The target is a polymer-forming cytoskeletal protein from Clostridium sp.

Target sequence: MENKSDMKISGSGSISSGVYNDIKISGSGGILGDVDCNDIKISGSASCKGEIKANNLKVSGSSSFYKDVEVKEFLKIM

Starting nanobody (VHH), numbered sequentially like the target: QVQLVESGGGLVQPGGSLRLSCAASGSLSGASITGWYRQAPGEQRESVASMLSRTASAYADSVKGRFTISRDNAKNTVALQMNSLKPEDTAVYYCHAYRYEDGRGYHYWGQGTQVTVSS

Here is the predicted structure of the unmutated complex.
């Protein structure tokens, strides 16, 4: 597979630094480092410790962001 | 309850600067996310800049490096410093706040302030 992987975390799992296709995090999981992705949806109470570069970001709940986010197309707060 | 009122819009030449300010009636410290959106005639409202936390901001790609969002909790204000303005930045700018309580998200919008960038 030469393309980027989708990542879906529910519960308490974590995502390492990297380049991904779509990311979906719910529950209390997190992002441990810098990520570059297409679409990212973060809900619940996730912890995002790295910089996020995305085309589209969707956010709800009470997740924490510790570093800046670059959004190329849109940010939606649900 | 939060009520938001924008100010600082106006007419400016390309390359100029404006500073938008958003005054809130109520504590912005209760809002988890604050930000600025804009809408040009015939377009959908789009995100410009948001403070996702006390330490993290998000910017639309088209304004990165030119616009800076800031929040002053003591003054209950959110500001948008807009530098190197272009005609494409012409729009009504809206202040936005998001508060998450009891498993529900609450959105608050200002009435908007016009920014026109024209020679």
């Amino acid at each position: 597979m030469e393309n980027k992987s989708d990542m879906k975390i529910s519960g308490s799992g974590s995502i390492s630094s990297g380049v991904y296709n779509d990311i979906k995090i719910s529950g209390s999981g997190g992002i441990l480092g810098d990520v570059d992705c297409n679409d990212i949806k973060i809900s619940g109470s996730a912890s995002c410790k790295g910089e996020i570069k995305a085309n589209n970001l969707k956010v709800s709940g009470s997740s924490s962001f510790y570093k800046d986010v670059e959004v190329k197309e849109f940010l939606k707060i649900m | 309850q939060v009520q938001l009122v924008e100010s600082g819009g106006g007419l400016v030449q390309p390359g100029g600067s404006l500073r938008l300010s958003c005054a809130a009636s109520g504590s912005l410290s209760g809002a988890s996310i604050t930000g600025w959106y804009r809408q040009a005639p015939g377009e959908q409202r789009e995100s410009v800049a948001s403070m996702l936390s006390r330490t993290a901001s998000a910017y639309a790609d088209s304004v990165k490096g030119r616009f800076t969002i800031s929040r002053d909790n003591a003054k209950n204000t959110v500001a948008l410093q807009m530098n190197s303005l272009k005609p494409e930045d012409t729009a009504v700018y809206y202040c936005h706040a998001y508060r998450y309580e009891d498993g529900r998200g609450y959105h608050y919008w200002g009435q908007g302030t016009q920014v026109t960038v024209s020679s």

Every structure and binding effect described here is computed rather than measured.

In the first step, the Tyr98Val + Tyr100Trp variant is predicted to recognize the target more poorly than the starting nanobody does. Both positions lie in CDR3. Tyr98 hydrogen-bonds to the backbone of target Gly61 and rests against target Ile77, while Tyr100 lies against target Gly61 and Ser62. Valine cannot supply that hydrogen bond, and tryptophan needs more room, but the variant yields no reliable pose and neither mutation can be blamed alone. The starting sequence remains the working design.

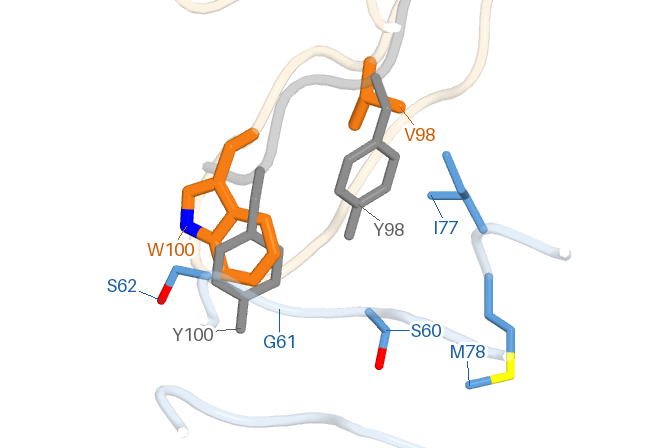
Tyr98Val + Tyr100Trp laid onto the earlier pose near target Gly61, Ser62 and Ile77, with old side chains in gray, new ones in orange and target residues in blue. Dashes in these pictures mark polar contacts in a single prediction; only those that persist from model to model count as bonds in the text.

As long as Leu52Ile is included, the binder is expected to underperform the working design. Leu52, in CDR2, nestles against target Phe65 and Val69, and with isoleucine the complex cannot be modelled with confidence. The two side chains are equally large and both hydrophobic, but isoleucine branches closer to the backbone, so this spot probably selects for shape. Leucine stays.

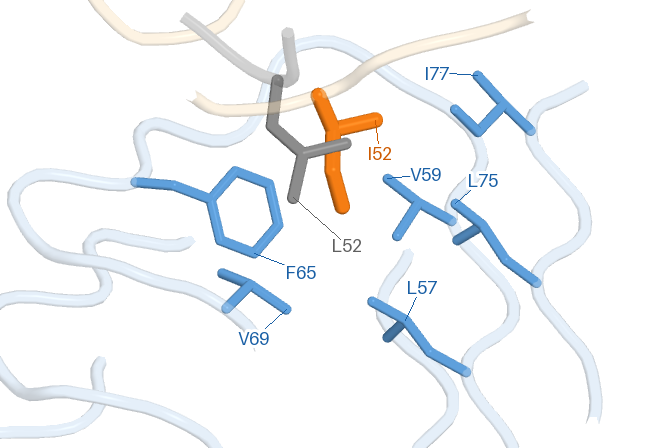
Leu52Ile with target Phe65, Val69 and their neighbors.

Following Tyr100Gly, the target is predicted to be bound less well than by the working design. Glycine removes the CDR3 ring that covers target Gly61 and Ser62, and no dependable pose emerges. Lost contact surface and a floppier loop are both plausible causes. Tyr100 is retained.

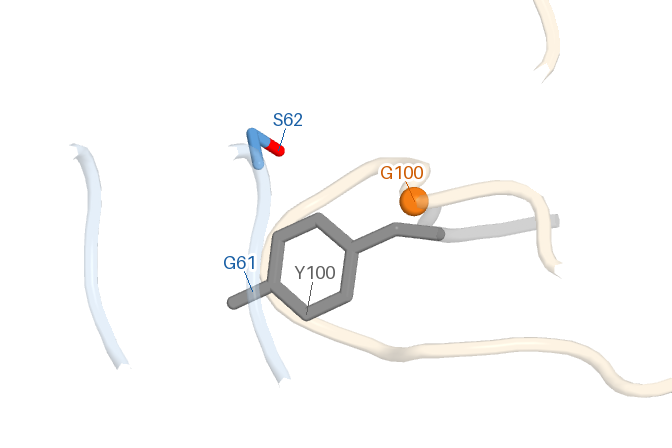
Tyr100Gly beside target Gly61 and Ser62.

Next to be evaluated is Ala56Gly, and the resulting nanobody is modelled as about as tight a binder as the working design. In CDR2, Ala56 touches target Phe65 and Lys67. Glycine gives up that packing and forms a backbone-to-backbone hydrogen bond with Phe65, while binder Ser57 loses its backbone bond to target Asp68. The gains and losses seem to cancel, and the mutation is not kept.

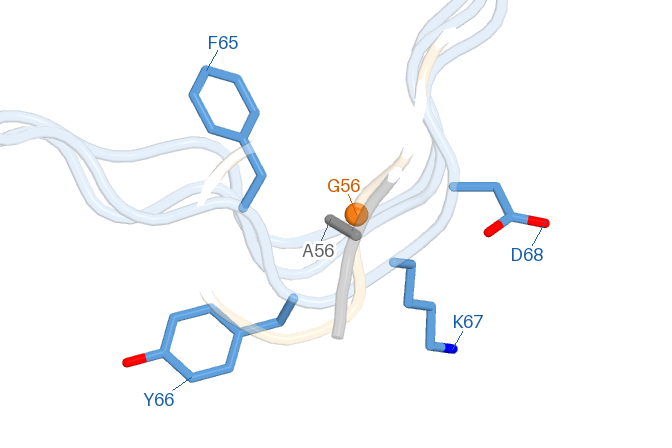
Ala56Gly alongside target Phe65, Tyr66, Lys67 and Asp68.

Binding is then evaluated for Ser50Thr, which helps in the prediction. This CDR2 residue only grazes target Leu75, whether it is serine or threonine, so the contacts do not explain the gain. Threonine's extra methyl group may fill a little space or steady the binder's own strand. Thr50 enters the working design.

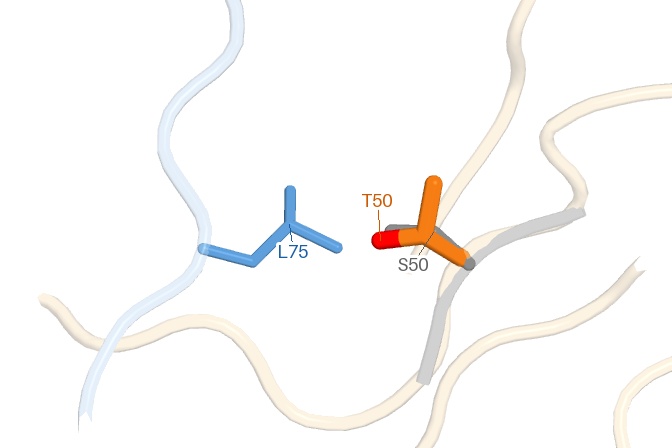
Ser50Thr next to target Leu75.

In the Tyr59Met variant, predicted recognition of the target is intact. Both side chains at this CDR2 position make only glancing contact with target Val69 and Val71. In the starting complex, residue 59 holds target Val71 through a backbone hydrogen bond, which may be why the aromatic ring is dispensable. With nothing gained, tyrosine stays.

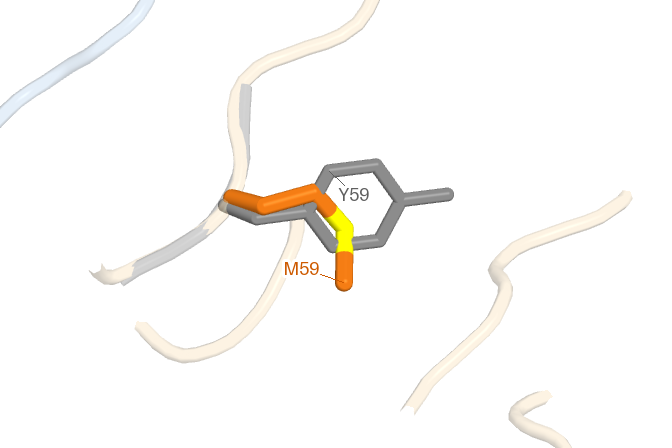
Tyr59Met, with no target residue close enough to be drawn.

With Leu52Tyr included, the binder is expected to fall far short of the working design. Leucine's fit against target Phe65 and Val69 gives way to a complex with no trustworthy pose. A long, rigid ring with a polar tip is probably hard to accommodate there. Taken with the isoleucine result, this suggests a hydrophobic site closely matched to leucine, which is retained.

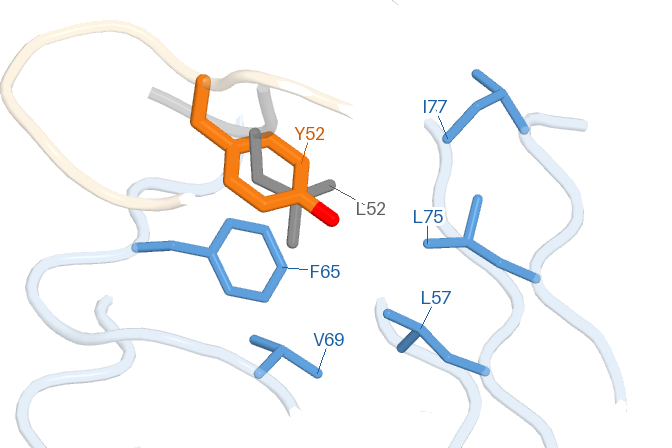
Leu52Tyr laid onto the earlier pose, among target Leu57, Phe65, Val69, Leu75 and Ile77.

Following Ser57Gly, computed binding is far worse than that of the working design. Ser57, in CDR2, uses its backbone to hydrogen-bond with target Asp68 and with the backbone of target Val69. Glycine has the same backbone groups, yet the variant finds no convincing pose. Its flexibility may make it costlier to hold this segment in the extended shape those bonds need. The mutation is dropped.

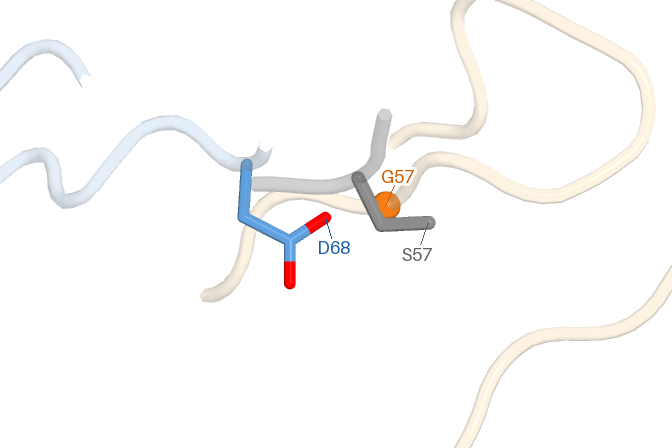
Ser57Gly laid onto the earlier pose beside target Asp68.

The next step tests Ser57Ala + Tyr98Val, and the result is a tighter predicted binder than the working design. Ala57 preserves both backbone bonds, to target Asp68 and Val69, so they do not need the serine hydroxyl. Val98 loses the hydrogen bond to target Gly61 but still packs against target Ile77. Elsewhere, binder Tyr59 now pairs its backbone with both target Val69 and Val71, and binder Asp61 comes to rest against target Glu70.

Three other contacts disappear: the hydrogen bond from binder Thr55 to the backbone of target Tyr66, the salt bridge from binder Lys64 to target Glu70, and the packing of binder His96 on target Ile77. Better strand pairing may outweigh these losses, though the credit cannot be divided between the mutations. Both join the working design. Val98 was also part of the poorer first pair, a reminder that a combined result says little about either member.

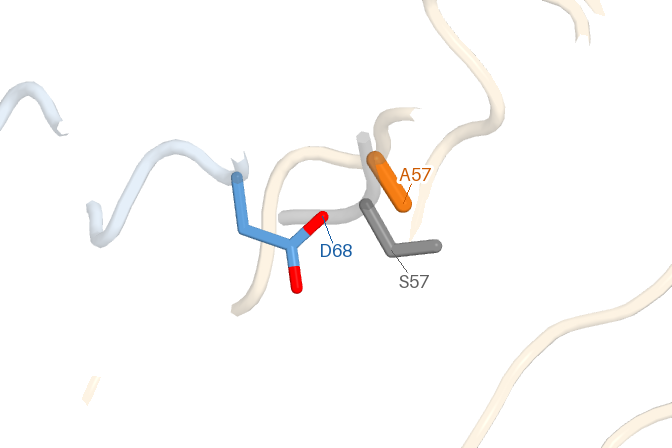
Ser57Ala beside target Asp68.

Binding is evaluated for Thr50Leu + Leu52Ile, which hurts badly in the prediction. In the working design, Thr50 now contacts target Leu75, and Leu52 sits against target Phe65 and Val69. The double variant cannot be placed reliably. Leu52Ile was already unfavorable alone, so any added crowding from leucine at position 50 remains a guess. Neither mutation is kept.

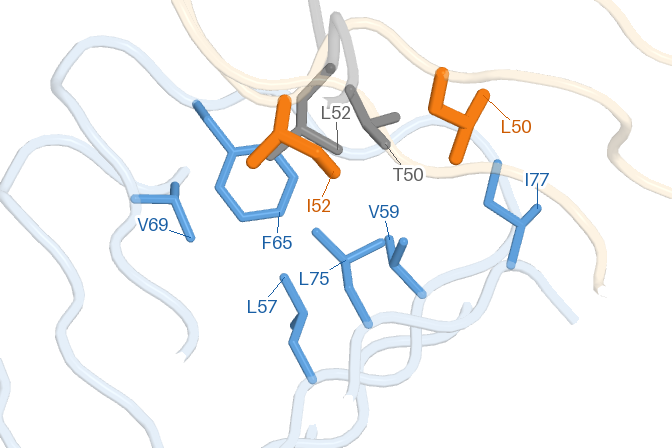
Thr50Leu + Leu52Ile with target Phe65, Val69, Leu75 and nearby residues.

In the Ile33Phe variant, recognition of the target is predicted to be better. Ile33, in CDR1, reaches only target Ile77. Phenylalanine keeps that contact and extends to target Val59 and Ser60. Its broad, flat ring appears to cover a largely hydrophobic surface that the smaller side chain leaves unused. Phe33 is carried forward.

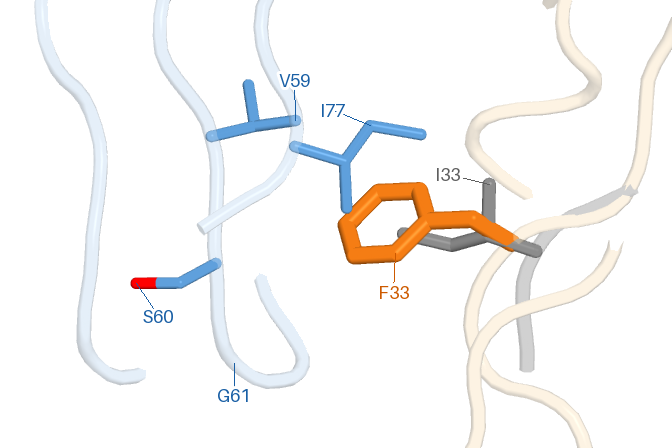
Ile33Phe with target Val59, Ser60, Gly61 and Ile77.

Once Phe33Leu is included, the binder is expected to trail the working design. Leucine, like the original isoleucine, touches target Ile77 but misses Val59 and Ser60. A new hydrogen bond from binder His107 to the backbone of target Ile77 does not make up the difference. Position 33 seems to need the ring's reach as well as hydrophobicity, so phenylalanine stays.

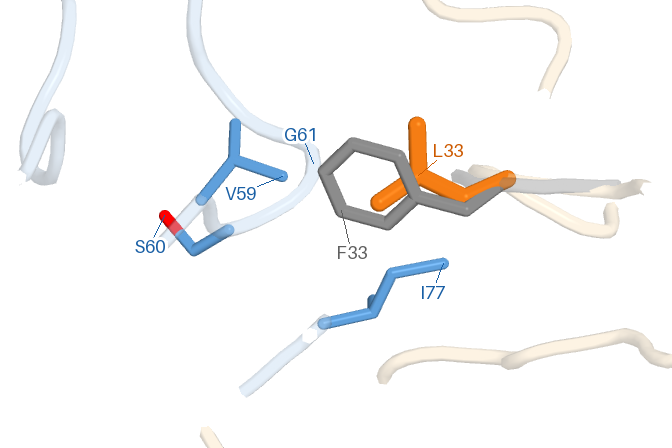
Phe33Leu with target Val59, Ser60, Gly61 and Ile77.

Following Tyr59Arg + Gly105Tyr, the target is predicted to be bound far worse than by the working design. Arg59 keeps the backbone bonds to target Val69 and Val71 and replaces tyrosine's packing on target Asp68 with a salt bridge. In CDR3, where Gly105 has no stable contact, Tyr105 lies against target Ser60, Ile77 and Met78 and hydrogen-bonds to the backbone of target Gly61.

However, binder Phe33 and Tyr100 both lose contact with target Ser60, binder Asp61 no longer packs on target Glu70, and binder Lys64 comes near the like-charged target Lys53. The new contacts may come at the expense of better ones, although neither mutation is isolated as the cause. Both are discarded.

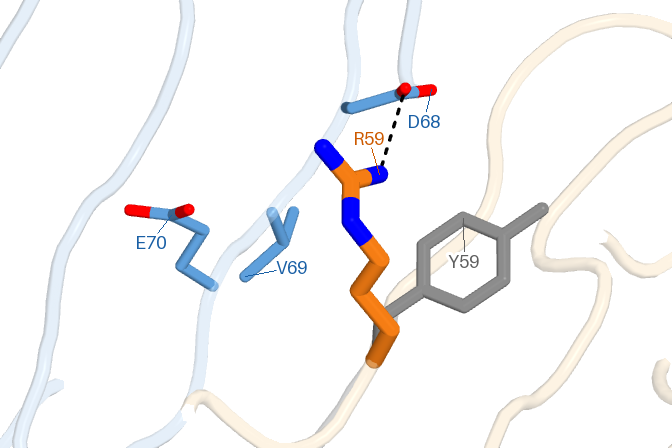
Tyr59Arg near target Asp68, Val69 and Glu70.

Thr55Tyr is evaluated next, and it gives a tighter modelled binder than the working design. Thr55, in CDR2, only brushes target Phe65, Tyr66 and Asp68. Tyrosine packs against Tyr66, and binder Ser53 gains packing on Phe65. An aromatic side chain probably suits this aromatic loop because it can lay a wide surface against it. Tyr55 joins the working design.

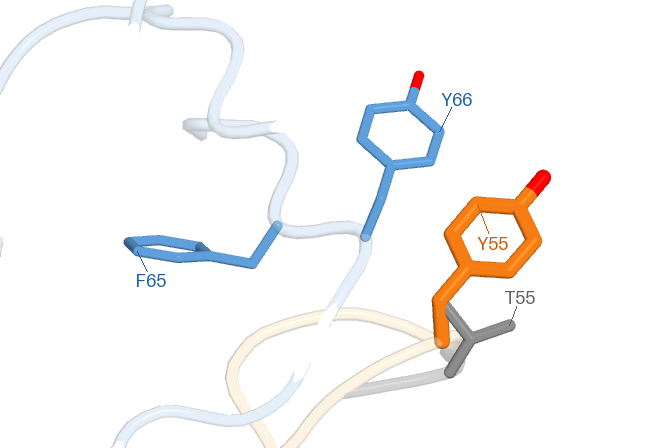
Thr55Tyr beside target Phe65 and Tyr66.

Binding is evaluated for Asp102Asn, which neither helps nor hurts appreciably in the prediction. This CDR3 position has no lasting contact with the target as either residue, so removing its charge probably matters little. Binder Tyr100 loses its packing on target Gly61, at no evident cost. Aspartate is retained.

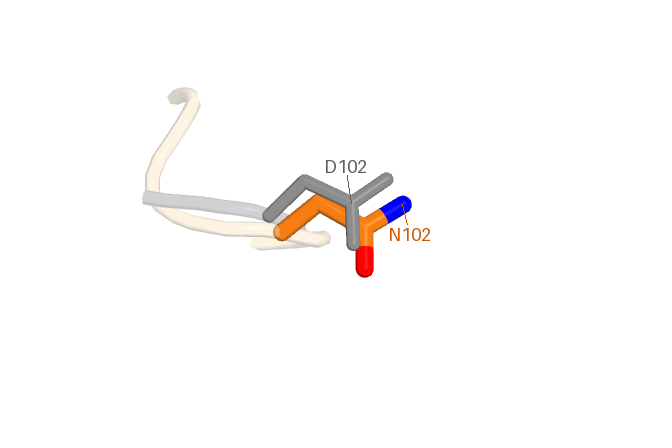
Asp102Asn, with no target residue near enough to be shown.

In the Val98Asp variant, predicted recognition of the target is far poorer. Val98 lies against target Ile77, as tyrosine did before it, whereas aspartate leaves the complex without a credible pose. Pressing a carboxylate against a hydrophobic side chain would strip away its water without offering a partner, which is the likely penalty. Valine stays.

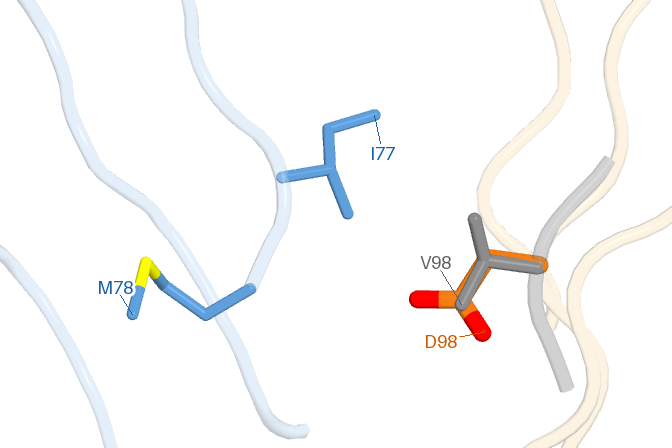
Val98Asp laid onto the earlier pose near target Ile77 and Met78.

As long as Thr50Lys is included, the binder is expected to underperform the working design by a wide margin. Thr50 makes light contact with target Leu75 and Ile77, and the lysine variant gives no pose that can be trusted. A long, charged side chain probably finds neither room nor a partner between these surfaces. Threonine is kept.

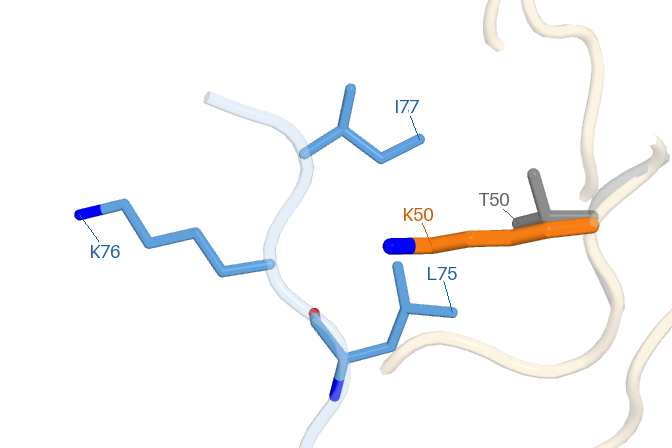
Thr50Lys laid onto the earlier pose near target Leu75, Lys76 and Ile77.

The best design overall carries Ile33Phe + Ser50Thr + Thr55Tyr + Ser57Ala + Tyr98Val. It is predicted to bind far better than the starting nanobody, and its interface is modelled with confidence.

Final sequence: QVQLVESGGGLVQPGGSLRLSCAASGSLSGASFTGWYRQAPGEQRESVATMLSRYAAAYADSVKGRFTISRDNAKNTVALQMNSLKPEDTAVYYCHAVRYEDGRGYHYWGQGTQVTVSS

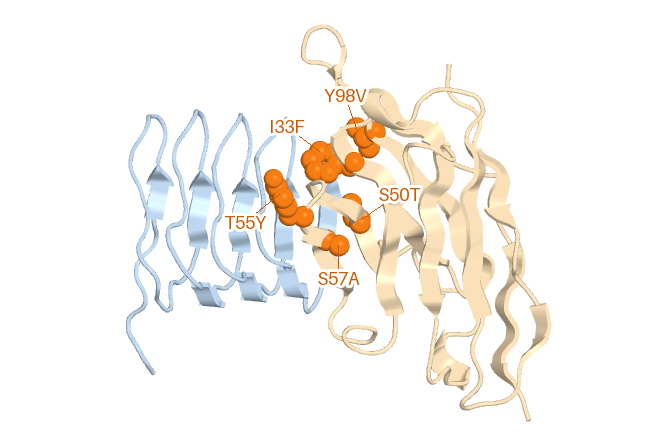
The final complex, with the target in pale blue, the binder in pale orange and the side chains that differ from the start as orange spheres.

For this target, the predictions favor a binder that pairs with an exposed strand and covers the hydrophobic surface beside it. Binder residues 57 and 59, along with framework Asp61, make backbone hydrogen bonds along target Asp68 to Val71. Position 57 does well with alanine or serine, while position 59 accepts methionine as well as tyrosine.

Among the binder's side chains, the predictions favor leucine at 52 against target Phe65 and Val69, tyrosine at 55 against target Tyr66, and a small threonine at 50 near target Leu75. Around target Ile77, they favor phenylalanine at 33, which also reaches target Val59 and Ser60, and an uncharged residue such as valine at 98. Tyrosine is worth keeping at 100, over the target's Ser60 and Gly61.

The predictions argue against glycine at 57 or 100, isoleucine or tyrosine at 52, smaller aliphatic side chains at 33, and charged residues facing the hydrophobic surface, such as lysine at 50 or aspartate at 98. They also counsel caution with new contacts, even a salt bridge, when existing packing is lost along the way.